# Side-chain swaps in a minibinder against phage protein D

The target was phage protein D from the Pseudomonas aeruginosa group, possibly a single domain of it.

Target sequence: MRLYGRRYRLELSKAGEYLVVEKLRVAFELTKSADSTPNQIRVRIWNLSRERIDQLLRGDFQSARLWAGYEELRLLFLADIIKIGVKREDMDWIVELECGDGDRDYHQSYVSQTLSAGTSSERLVGAALASMPNTSLGQLELPRPQRLPRARVLFGATRDVLSDLAGWQDANWSIQDGQLQILPYDRVLDDELILLSEETGMLGSPQLGDDGLTITCLLNPALRVGGQVRLESRLDWLNGDYKIVRIHYQGDALEQHWKSTVTVVNQQVRGKPGKERGDD

Starting binder sequence: GEEDEQEIKNLFLALLQEFKRKGADKASDKEIEKESRKVLREIKKKGLKASEKDILRFFKIAARFVFPNAPEEIFERYVRLFKKVLKEFFKEQ

In silico complex, binder last:
Amino acid sequence: MRLYGRRYRLELSKAGEYLVVEKLRVAFELTKSADSTPNQIRVRIWNLSRERIDQLLRGDFQSARLWAGYEELRLLFLADIIKIGVKREDMDWIVELECGDGDRDYHQSYVSQTLSAGTSSERLVGAALASMPNTSLGQLELPRPQRLPRARVLFGATRDVLSDLAGWQDANWSIQDGQLQILPYDRVLDDELILLSEETGMLGSPQLGDDGLTITCLLNPALRVGGQVRLESRLDWLNGDYKIVRIHYQGDALEQHWKSTVTVVNQQVRGKPGKERGDD
Amino acid sequence: GEEDEQEIKNLFLALLQEFKRKGADKASDKEIEKESRKVLREIKKKGLKASEKDILRFFKIAARFVFPNAPEEIFERYVRLFKKVLKEFFKEQ
């Protein structure tokens, strides 16, 4: 089988120091989800030099970024390096990286702050974000205006504060590519609608599971948790617009795997903030 | 197998999408039962293999996917009527 046009760029970094991998065999597997826990990433790199392996084992790098695509590269993930392994298979030396998106901030951030009466939800998010030095603001949707009725002490793990705040908004929160995202269940990201069809790289037929409809396609870095797809399949009763709740990516620079598996749900999207949905 | 499971789910999706298109609350009990019997006969005609318990589970999965915003009463109505028809179908087998 001939492999056309697939490309990647892997960067490992700490502060201003970078290690770039573009020509070696690299394999990756990752899942992005709407869950608040860090997205998990595994990367394998074949035959890095002994010097570079030593740099990794010393802890010279803390973050990993991977771009992937065809003619144009797009960011597939940004994540913390959690664990580094080195093993030998036949004549190859393989570095294995276990990474987590926003993992350090998720596990290590705490809030201890007194907030005055009248503090808005946006300022509460700001207080939480201030405790997360490696996380920037992504898409934030807080359609329910809320202000503290009285002064409160925020105390505890930042992930618990964010979970409480997201719960009030009927929303999920997560860290996606190092950016804090809060998105109500009935909302989608303000992003481009991605067409999934046989002509755009869809593989096989959509399959229904407990968590939603699963669609497999060629690797597409433009997919985003909370974004939308338009499905155009031969099963015409399934065609329509769906919200992405999970993306699994699997790629290998030398092997057959170069695909995305998207789990979508059939949720009606509310229009502007505050508008109720359904006929209940 | 897994191929049979997906084809059964596809039959349920087609059925339930048609009820959704017409209005989930517009169908009579007899209409839901009639169409459910037709789907079960199609499953048998195609030789698709699954236990009674699994077929009910697949129907529930498809209904939750098709009616994500419907009142729980509507979901429970479709499941109750389908379950009734399913029990009758397996007694006749």
């Amino acid at each position: 089988m001939r492999l056309y046009g697939r490309r990647y760029r892997l960067e490992l970094s700490k502060a201003g120091e970078y290690l770039v991998v573009e020509k070696l065999r690299v394999a990756f597997e990752l899942t992005k989800s709407a869950d608040s826990t860090p997205n998990q990433i595994r990367v394998r790199i074949w035959n890095l030099s002994r010097e570079r392996i030593d740099q990794l084992l010393r802890g010279d790098f803390q973050s990993a970024r991977l771009w992937a695509g065809y003619e144009e590269l797009r960011l597939l993930f940004l994540a913390d390096i959690i664990k580094i392994g080195v093993k030998r298979e036949d004549m190859d030396w393989i570095v294995e990286l276990e990474c987590g998106d926003g993992d350090r901030d998720y596990h290590q951030s705490y809030v201890s702050q007194t907030l005055s009466a009248g503090t808005s939800s946006e300022r509460l998010v700001g207080a939480a974000l201030a405790s997360m030095p490696n996380t920037s603001l992504g898409q934030l949707e807080l359609p329910r205006p809320q202000r503290l009725p009285r002064a409160r002490v925020l105390f505890g793990a930042t992930r618990d504060v964010l979970s409480d705040l997201a719960g009030w908004q009927d929303a999920n929160w997560s860290i996606q590519d190092g950016q804090l995202q809060i998105l109500p269940y009935d909302r989608v990201l303000d992003d481009e609608l991605i067409l999934l069809s046989e002509e755009t790289g869809m593989l096989g037929s959509p399959q229904l599971g407990d968590d939603g409809l699963t669609i497999t396609c060629l690797l597409n870095p433009a997919l985003r948790v909370g974004g939308q797809v338009r499905l155009e399949s031969r099963l015409d009763w399934l065609n329509g617009d769906y919200k992405i709740v999970r993306i699994h990516y699997q790629g290998d620079a030398l092997e057959q795997h170069w695909k995305s598996t998207v789990t979508v749900v059939n949720q009606q999207v509310r229009g502007k903030p505050g508008k109720e949905r359904g006929d209940d | 197998g897994e191929e049979d499971e997906q084809e059964i789910k596809n039959l349920f999706l087609a059925l339930l999408q048609e009820f959704k298109r017409k209005g989930a609350d517009k169908a009579s009990d007899k209409e839901i039962e009639k169409e459910s019997r037709k789907v079960l006969r199609e499953i048998k005609k195609k030789g698709l293999k699954a236990s009674e318990k699994d077929i009910l589970r697949f129907f529930k999965i498809a209904a939750r996917f098709v009616f994500p915003n419907a009142p729980e009463e509507i979901f429970e109505r479709y499941v109750r009527l389908f379950k009734k028809v399913l029990k009758e179908f397996f007694k006749e087998q």

All structures and effects on binding described here are a prediction model's best guesses, and none was measured.

## Helix 1 near the target's Gln268

The K20H variant, set against the starting design, was predicted to be a roughly equivalent binder. The binder's Lys20 had only grazed the target's Asn266, whereas histidine formed a hydrogen bond to the target's Gln268. The bond brought no evident gain, and the starting design remained the incumbent, the best design so far.

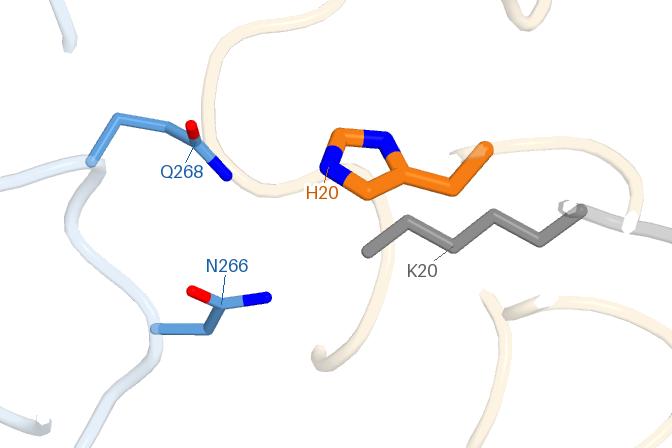
K20H beside the target's Asn266 and Gln268, with the old side chain gray, the new one orange and target residues blue. Each close-up shows one of several predicted models, with close polar atoms joined by dashes; the text follows the consensus of the predictions, so the two can differ.

## Helix 3 on the strands around Leu208

The F65M variant was predicted to bind far worse. The binder's Phe65 had rested against the target's Leu208, Gly212, Leu213, Tyr242, Val265 and Asn266, with a backbone hydrogen bond to Asn266. With methionine, no reliable binding arrangement emerged, suggesting that a flexible chain could not replace a broad ring on this largely nonpolar patch.

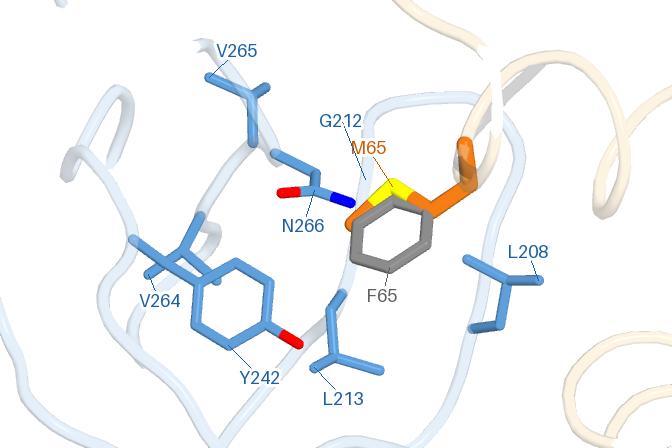
F65M overlaid on the earlier pose, with the target's Leu208, Leu213, Tyr242 and neighbors.

Next to the incumbent, the I61M variant bound better in the model and took its place. Ile61 of the binder had touched the target's Leu208 and Asp210, and methionine kept both contacts while adding Gly209. Its longer, unbranched chain probably lay more closely over the backbone that glycine leaves exposed.

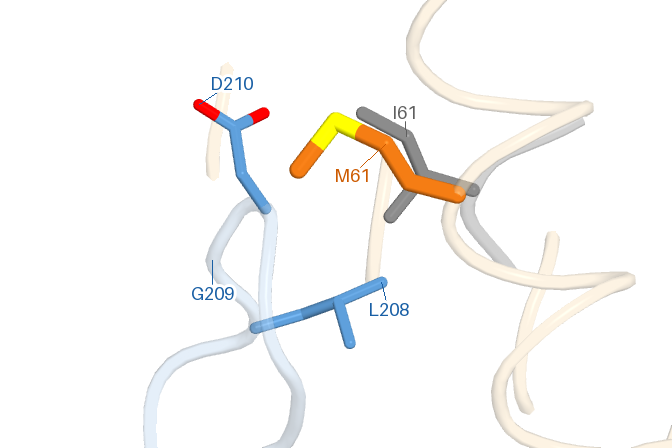
I61M with the target's Leu208, Gly209 and Asp210.

## Helix 1 around the target's Trp237

The E18K variant, set against the incumbent, was computed to be about as strong a binder and was not kept. Neither glutamate nor lysine at binder position 18 made lasting contact with the target, which probably explains why reversing the charge mattered so little.

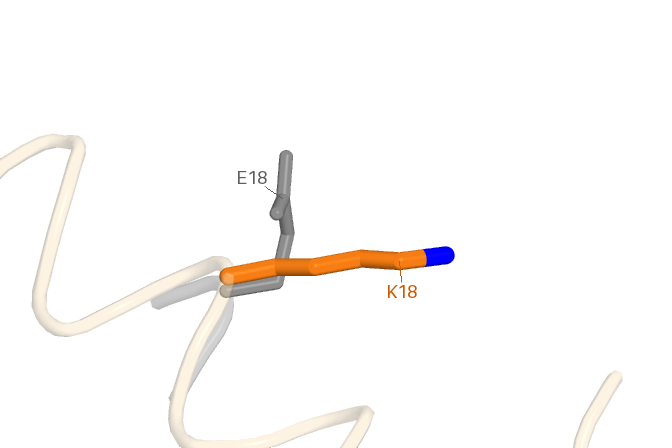
E18K, with no target residue near enough to draw.

The L13M variant was predicted to bind better and became the incumbent, retaining Met61. Leucine and methionine at binder position 13 both lay against the target's Leu208 and Trp237, so the contacts alone did not explain the gain. Methionine's flexibility may have allowed a closer fit between these nonpolar side chains.

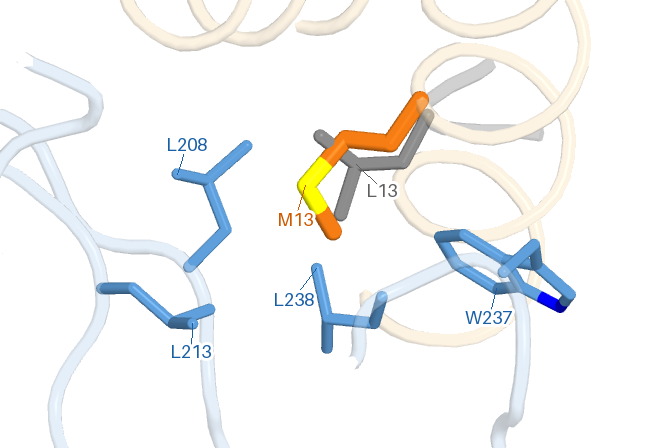
L13M with the target's Leu208, Leu213, Trp237 and Leu238.

## The two helices flanking Leu208

Compared with the incumbent, the Q6E+M13L variant bound far worse in the model. At binder position 6, glutamate still touched the target's Gln207 but lost glutamine's hydrogen bond to the Leu208 backbone. At position 13, the restored leucine contacted Leu208 and Leu238 instead of Leu208 and Trp237. Both changes may have contributed, and neither was kept.

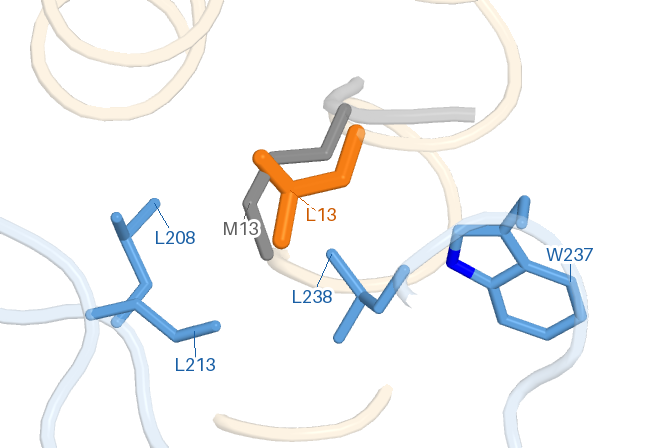
The M13L swap with the target's Leu208, Leu213, Trp237 and Leu238.

The A14G+M61G variant was predicted to be a much weaker binder than the incumbent. The binder's Ala14 had touched the target's Trp237, and Met61 had covered Leu208, Gly209 and Asp210. The variant yielded no dependable pose. Glycine removes side-chain packing and tends to destabilize helices, but the loss could not be assigned to either swap alone.

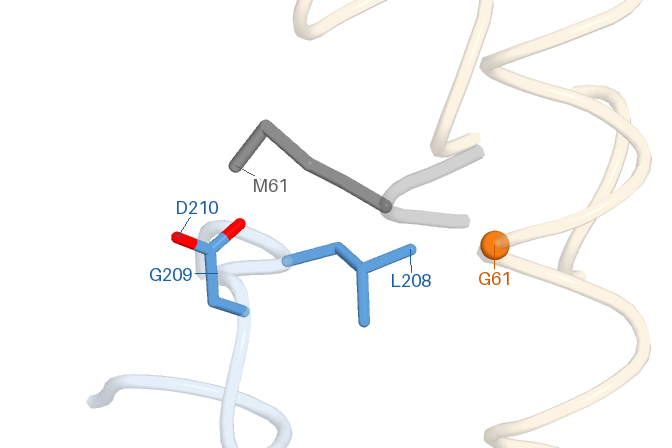
The M61G swap with the target's Leu208, Gly209 and Asp210.

The E18K variant, now made on the incumbent carrying Met13 and Met61, was again predicted to bind about equally well. Binder position 18 stayed clear of the target with either side chain, and glutamate was retained.

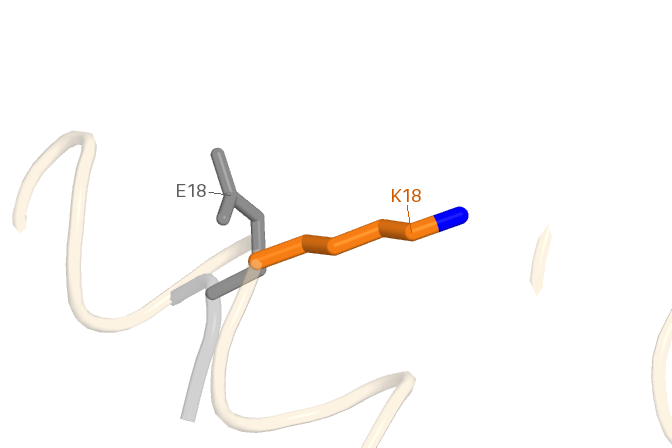
E18K in this background, with no target residue within drawing range.

Next to the incumbent, the K9Y variant was expected to bind far worse. The binder's Lys9 had both lain against the target's Leu208 and hydrogen-bonded to its backbone. With tyrosine, the model could not place the binder with confidence. A bulky ring probably could not reproduce lysine's combination of a slender nonpolar stem and a donor at the tip.

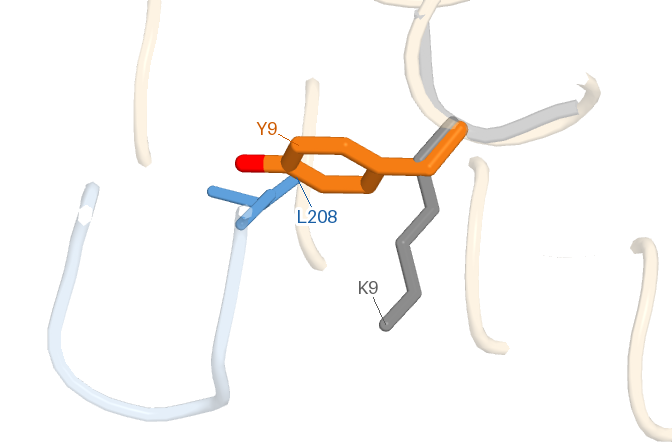
K9Y superimposed on the earlier pose, beside the target's Leu208.

The F65I variant, set against the incumbent, was a far weaker binder by prediction. In the incumbent, Phe65 covered the target's Leu208, Gly212, Leu213 and Tyr242, whereas isoleucine gave no trustworthy complex. As with methionine, nonpolar character was apparently insufficient without the ring's size and flat shape.

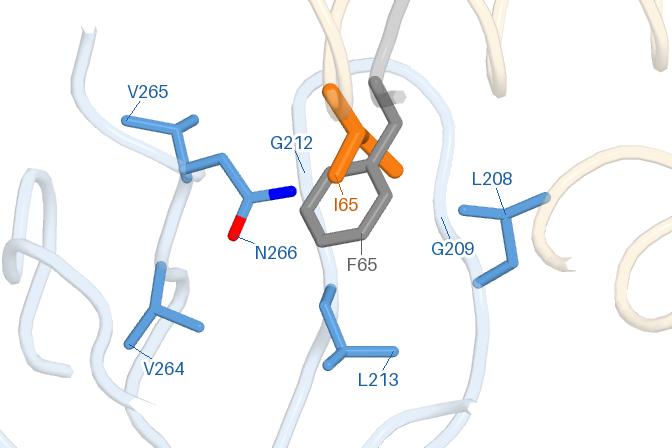
F65I among the target's Leu208, Gly212, Leu213, Val265 and nearby residues.

## Helix 1 beside Trp237 and Gln207

The Q17V variant was predicted to bind better and became the incumbent. The binder's Gln17 had hydrogen-bonded to the backbone of the target's Trp237 in the starting design, but by this stage only brushed that residue. Valine sat against Trp237, suggesting that a compact nonpolar group suited the tryptophan better than a loosely engaged amide.

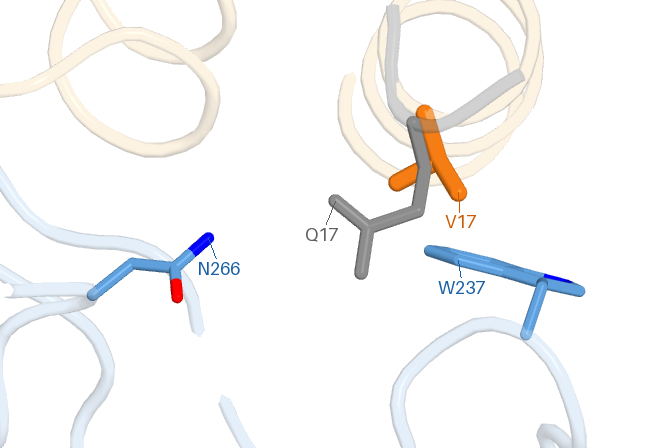
Q17V with the target's Trp237 and Asn266.

Relative to the incumbent, the Q6E variant bound worse in the model. The binder's Glu6 kept the contact with the target's Gln207 but again lacked the hydrogen bond to the Leu208 backbone. Glutamine's amide can donate to a backbone carbonyl and a charged carboxylate cannot, which probably accounted for the loss. A bond from the binder's Asn69 to the target's Gln267 also disappeared. Q6E was thus unfavorable even without M13L.

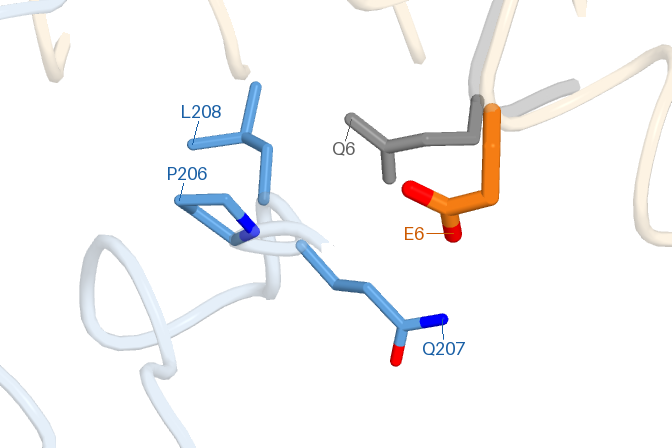
Q6E with the target's Pro206, Gln207 and Leu208.

## Helix 4, away from the target

The L86V variant, set against the incumbent, was predicted to be a comparable binder and was not adopted. Neither side chain at binder position 86 engaged the target consistently. The bond between the binder's Asn69 and the target's Gln267 vanished here too, suggesting that it contributed little.

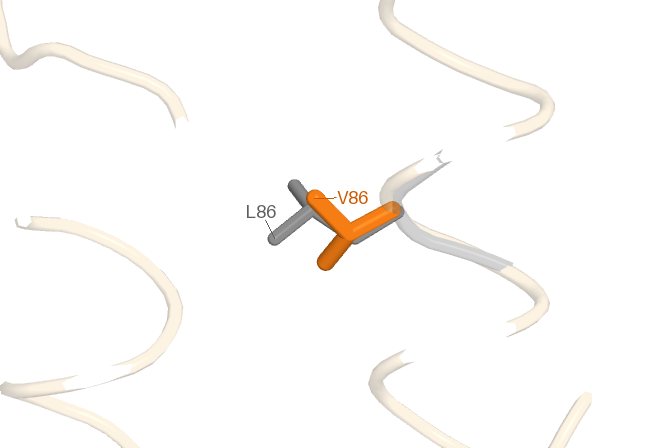
L86V, with the old binder laid onto the new pose and no target residue close enough to draw.

## Helix 3 and the adjoining loop

The M61T variant was predicted to bind worse. Threonine at binder position 61 still touched the target's Leu208 and formed a hydrogen bond to Asp210, but gave up methionine's packing against Gly209 and Asp210. The polar bond apparently did not compensate, consistent with methionine's earlier advantage over the shorter, branched isoleucine.

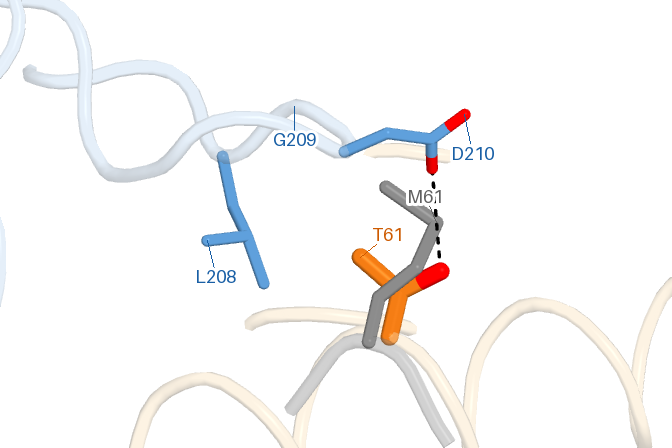
M61T with the target's Leu208, Gly209 and Asp210.

Next to the incumbent, the F65E+N69I variant bound far worse in the model, and no convincing pose was found. The swaps removed the binder's Phe65 ring from the patch around the target's Leu208, Leu213 and Tyr242, and the Asn69 amide that had bonded to Gln267. A charge on that patch was a plausible cause, given the other Phe65 variants, although neither swap was tested alone.

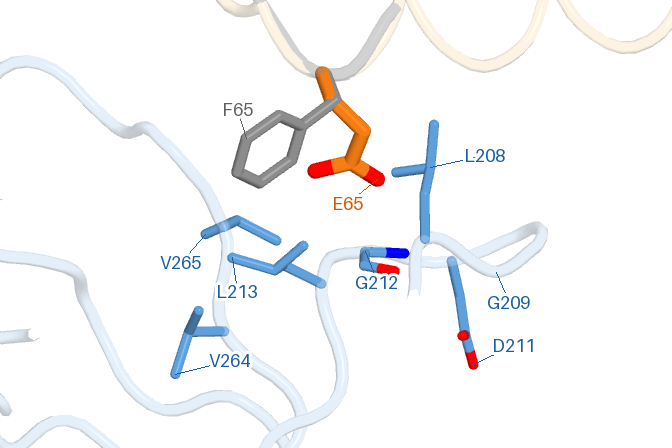
The F65E swap overlaid on the earlier pose, near the target's Leu208, Leu213, Val264 and Val265.

The F65L variant, set against the incumbent, was computed to be a far weaker binder. Leucine kept contact with the target's Leu208 and Leu213 but lost Gly212, Tyr242, Val265 and Asn266, and the binder shifted. The binder's Arg57 gained a salt bridge to the target's Asp210, while Asn69 lost its bond to Gln267. The new ion pair apparently could not make up for the missing ring.

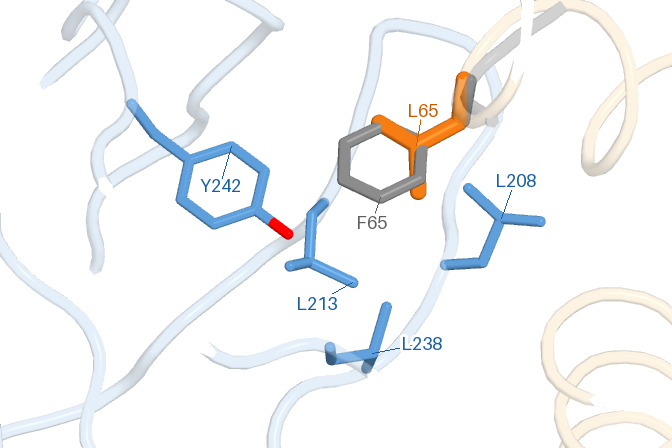
F65L with the old binder laid onto the new pose, beside the target's Leu208, Leu213, Leu238 and Tyr242.

The L56Q+P68G variant was predicted to bind better and became the incumbent. Binder position 56 made no stable target contact before or after. In the binder's loop, Pro68 had leaned on the target's Asn266, which glycine only skimmed. The binder's Val66 gained a backbone hydrogen bond to Asn266, and the Asn69 bond to Gln267 was lost. A more flexible loop may have allowed the new backbone bond, but neither swap could be credited separately.

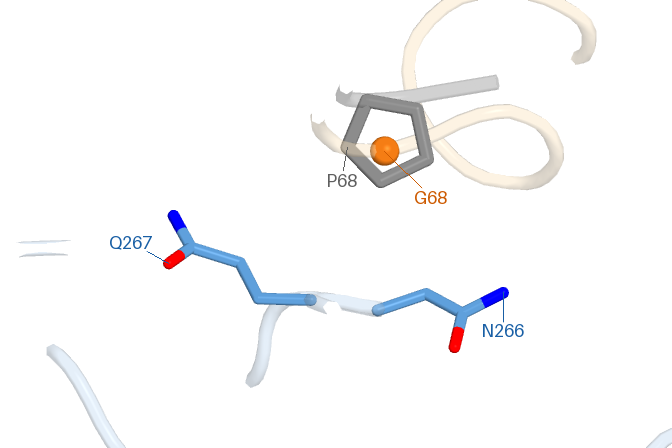
The P68G swap with the target's Asn266 and Gln267.

## The resulting design

The best design overall carried L13M+Q17V+L56Q+I61M+P68G. It was predicted to bind far better than the starting design, with a confidently modelled interface in which the binder's Asn69 touched the target's Gln268 and hydrogen-bonded to its backbone.

Final binder sequence: GEEDEQEIKNLFMALLVEFKRKGADKASDKEIEKESRKVLREIKKKGLKASEKDIQRFFKMAARFVFGNAPEEIFERYVRLFKKVLKEFFKEQ

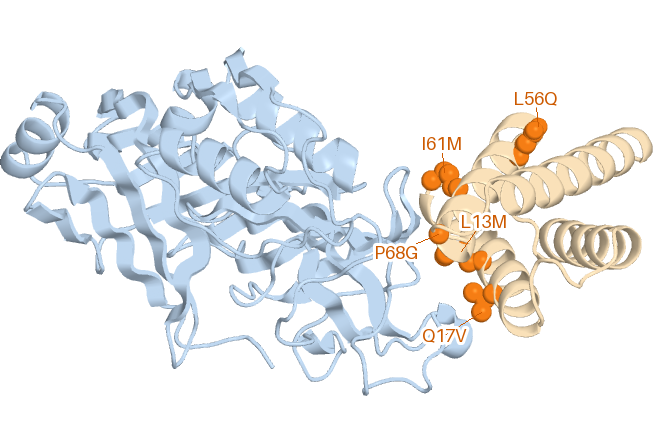
The final complex, with the target pale blue, the binder pale orange and side chains that differ from the start as orange spheres.

## What the predictions favor at this site

The predictions favored surrounding the target's Leu208 with nonpolar contacts while hydrogen-bonding to its backbone. On binder helix 3, this meant phenylalanine at position 65, spanning the patch that includes Leu213 and Tyr242, and a long, flexible methionine at 61 over Leu208, Gly209 and Asp210. On helix 1, the donors Gln6 and Lys9 engaged the Leu208 backbone, and Met13 bridged Leu208 and Trp237. Asn10, Ala14 and a compact, nonpolar Val17 completed the contact with Trp237. At the edge, the binder's Val66 backbone and Asn69 bonded to the target's Asn266 and Gln268, respectively.

The swaps at binder positions 18, 20 and 86 made little predicted difference. The predictions argued against aliphatic replacements for Phe65, short or branched side chains at 61, glutamate at 6, tyrosine at 9, and paired glycines at 14 and 61. They also disfavored giving up broad packing in exchange for a single hydrogen bond or salt bridge to the target's Asp210.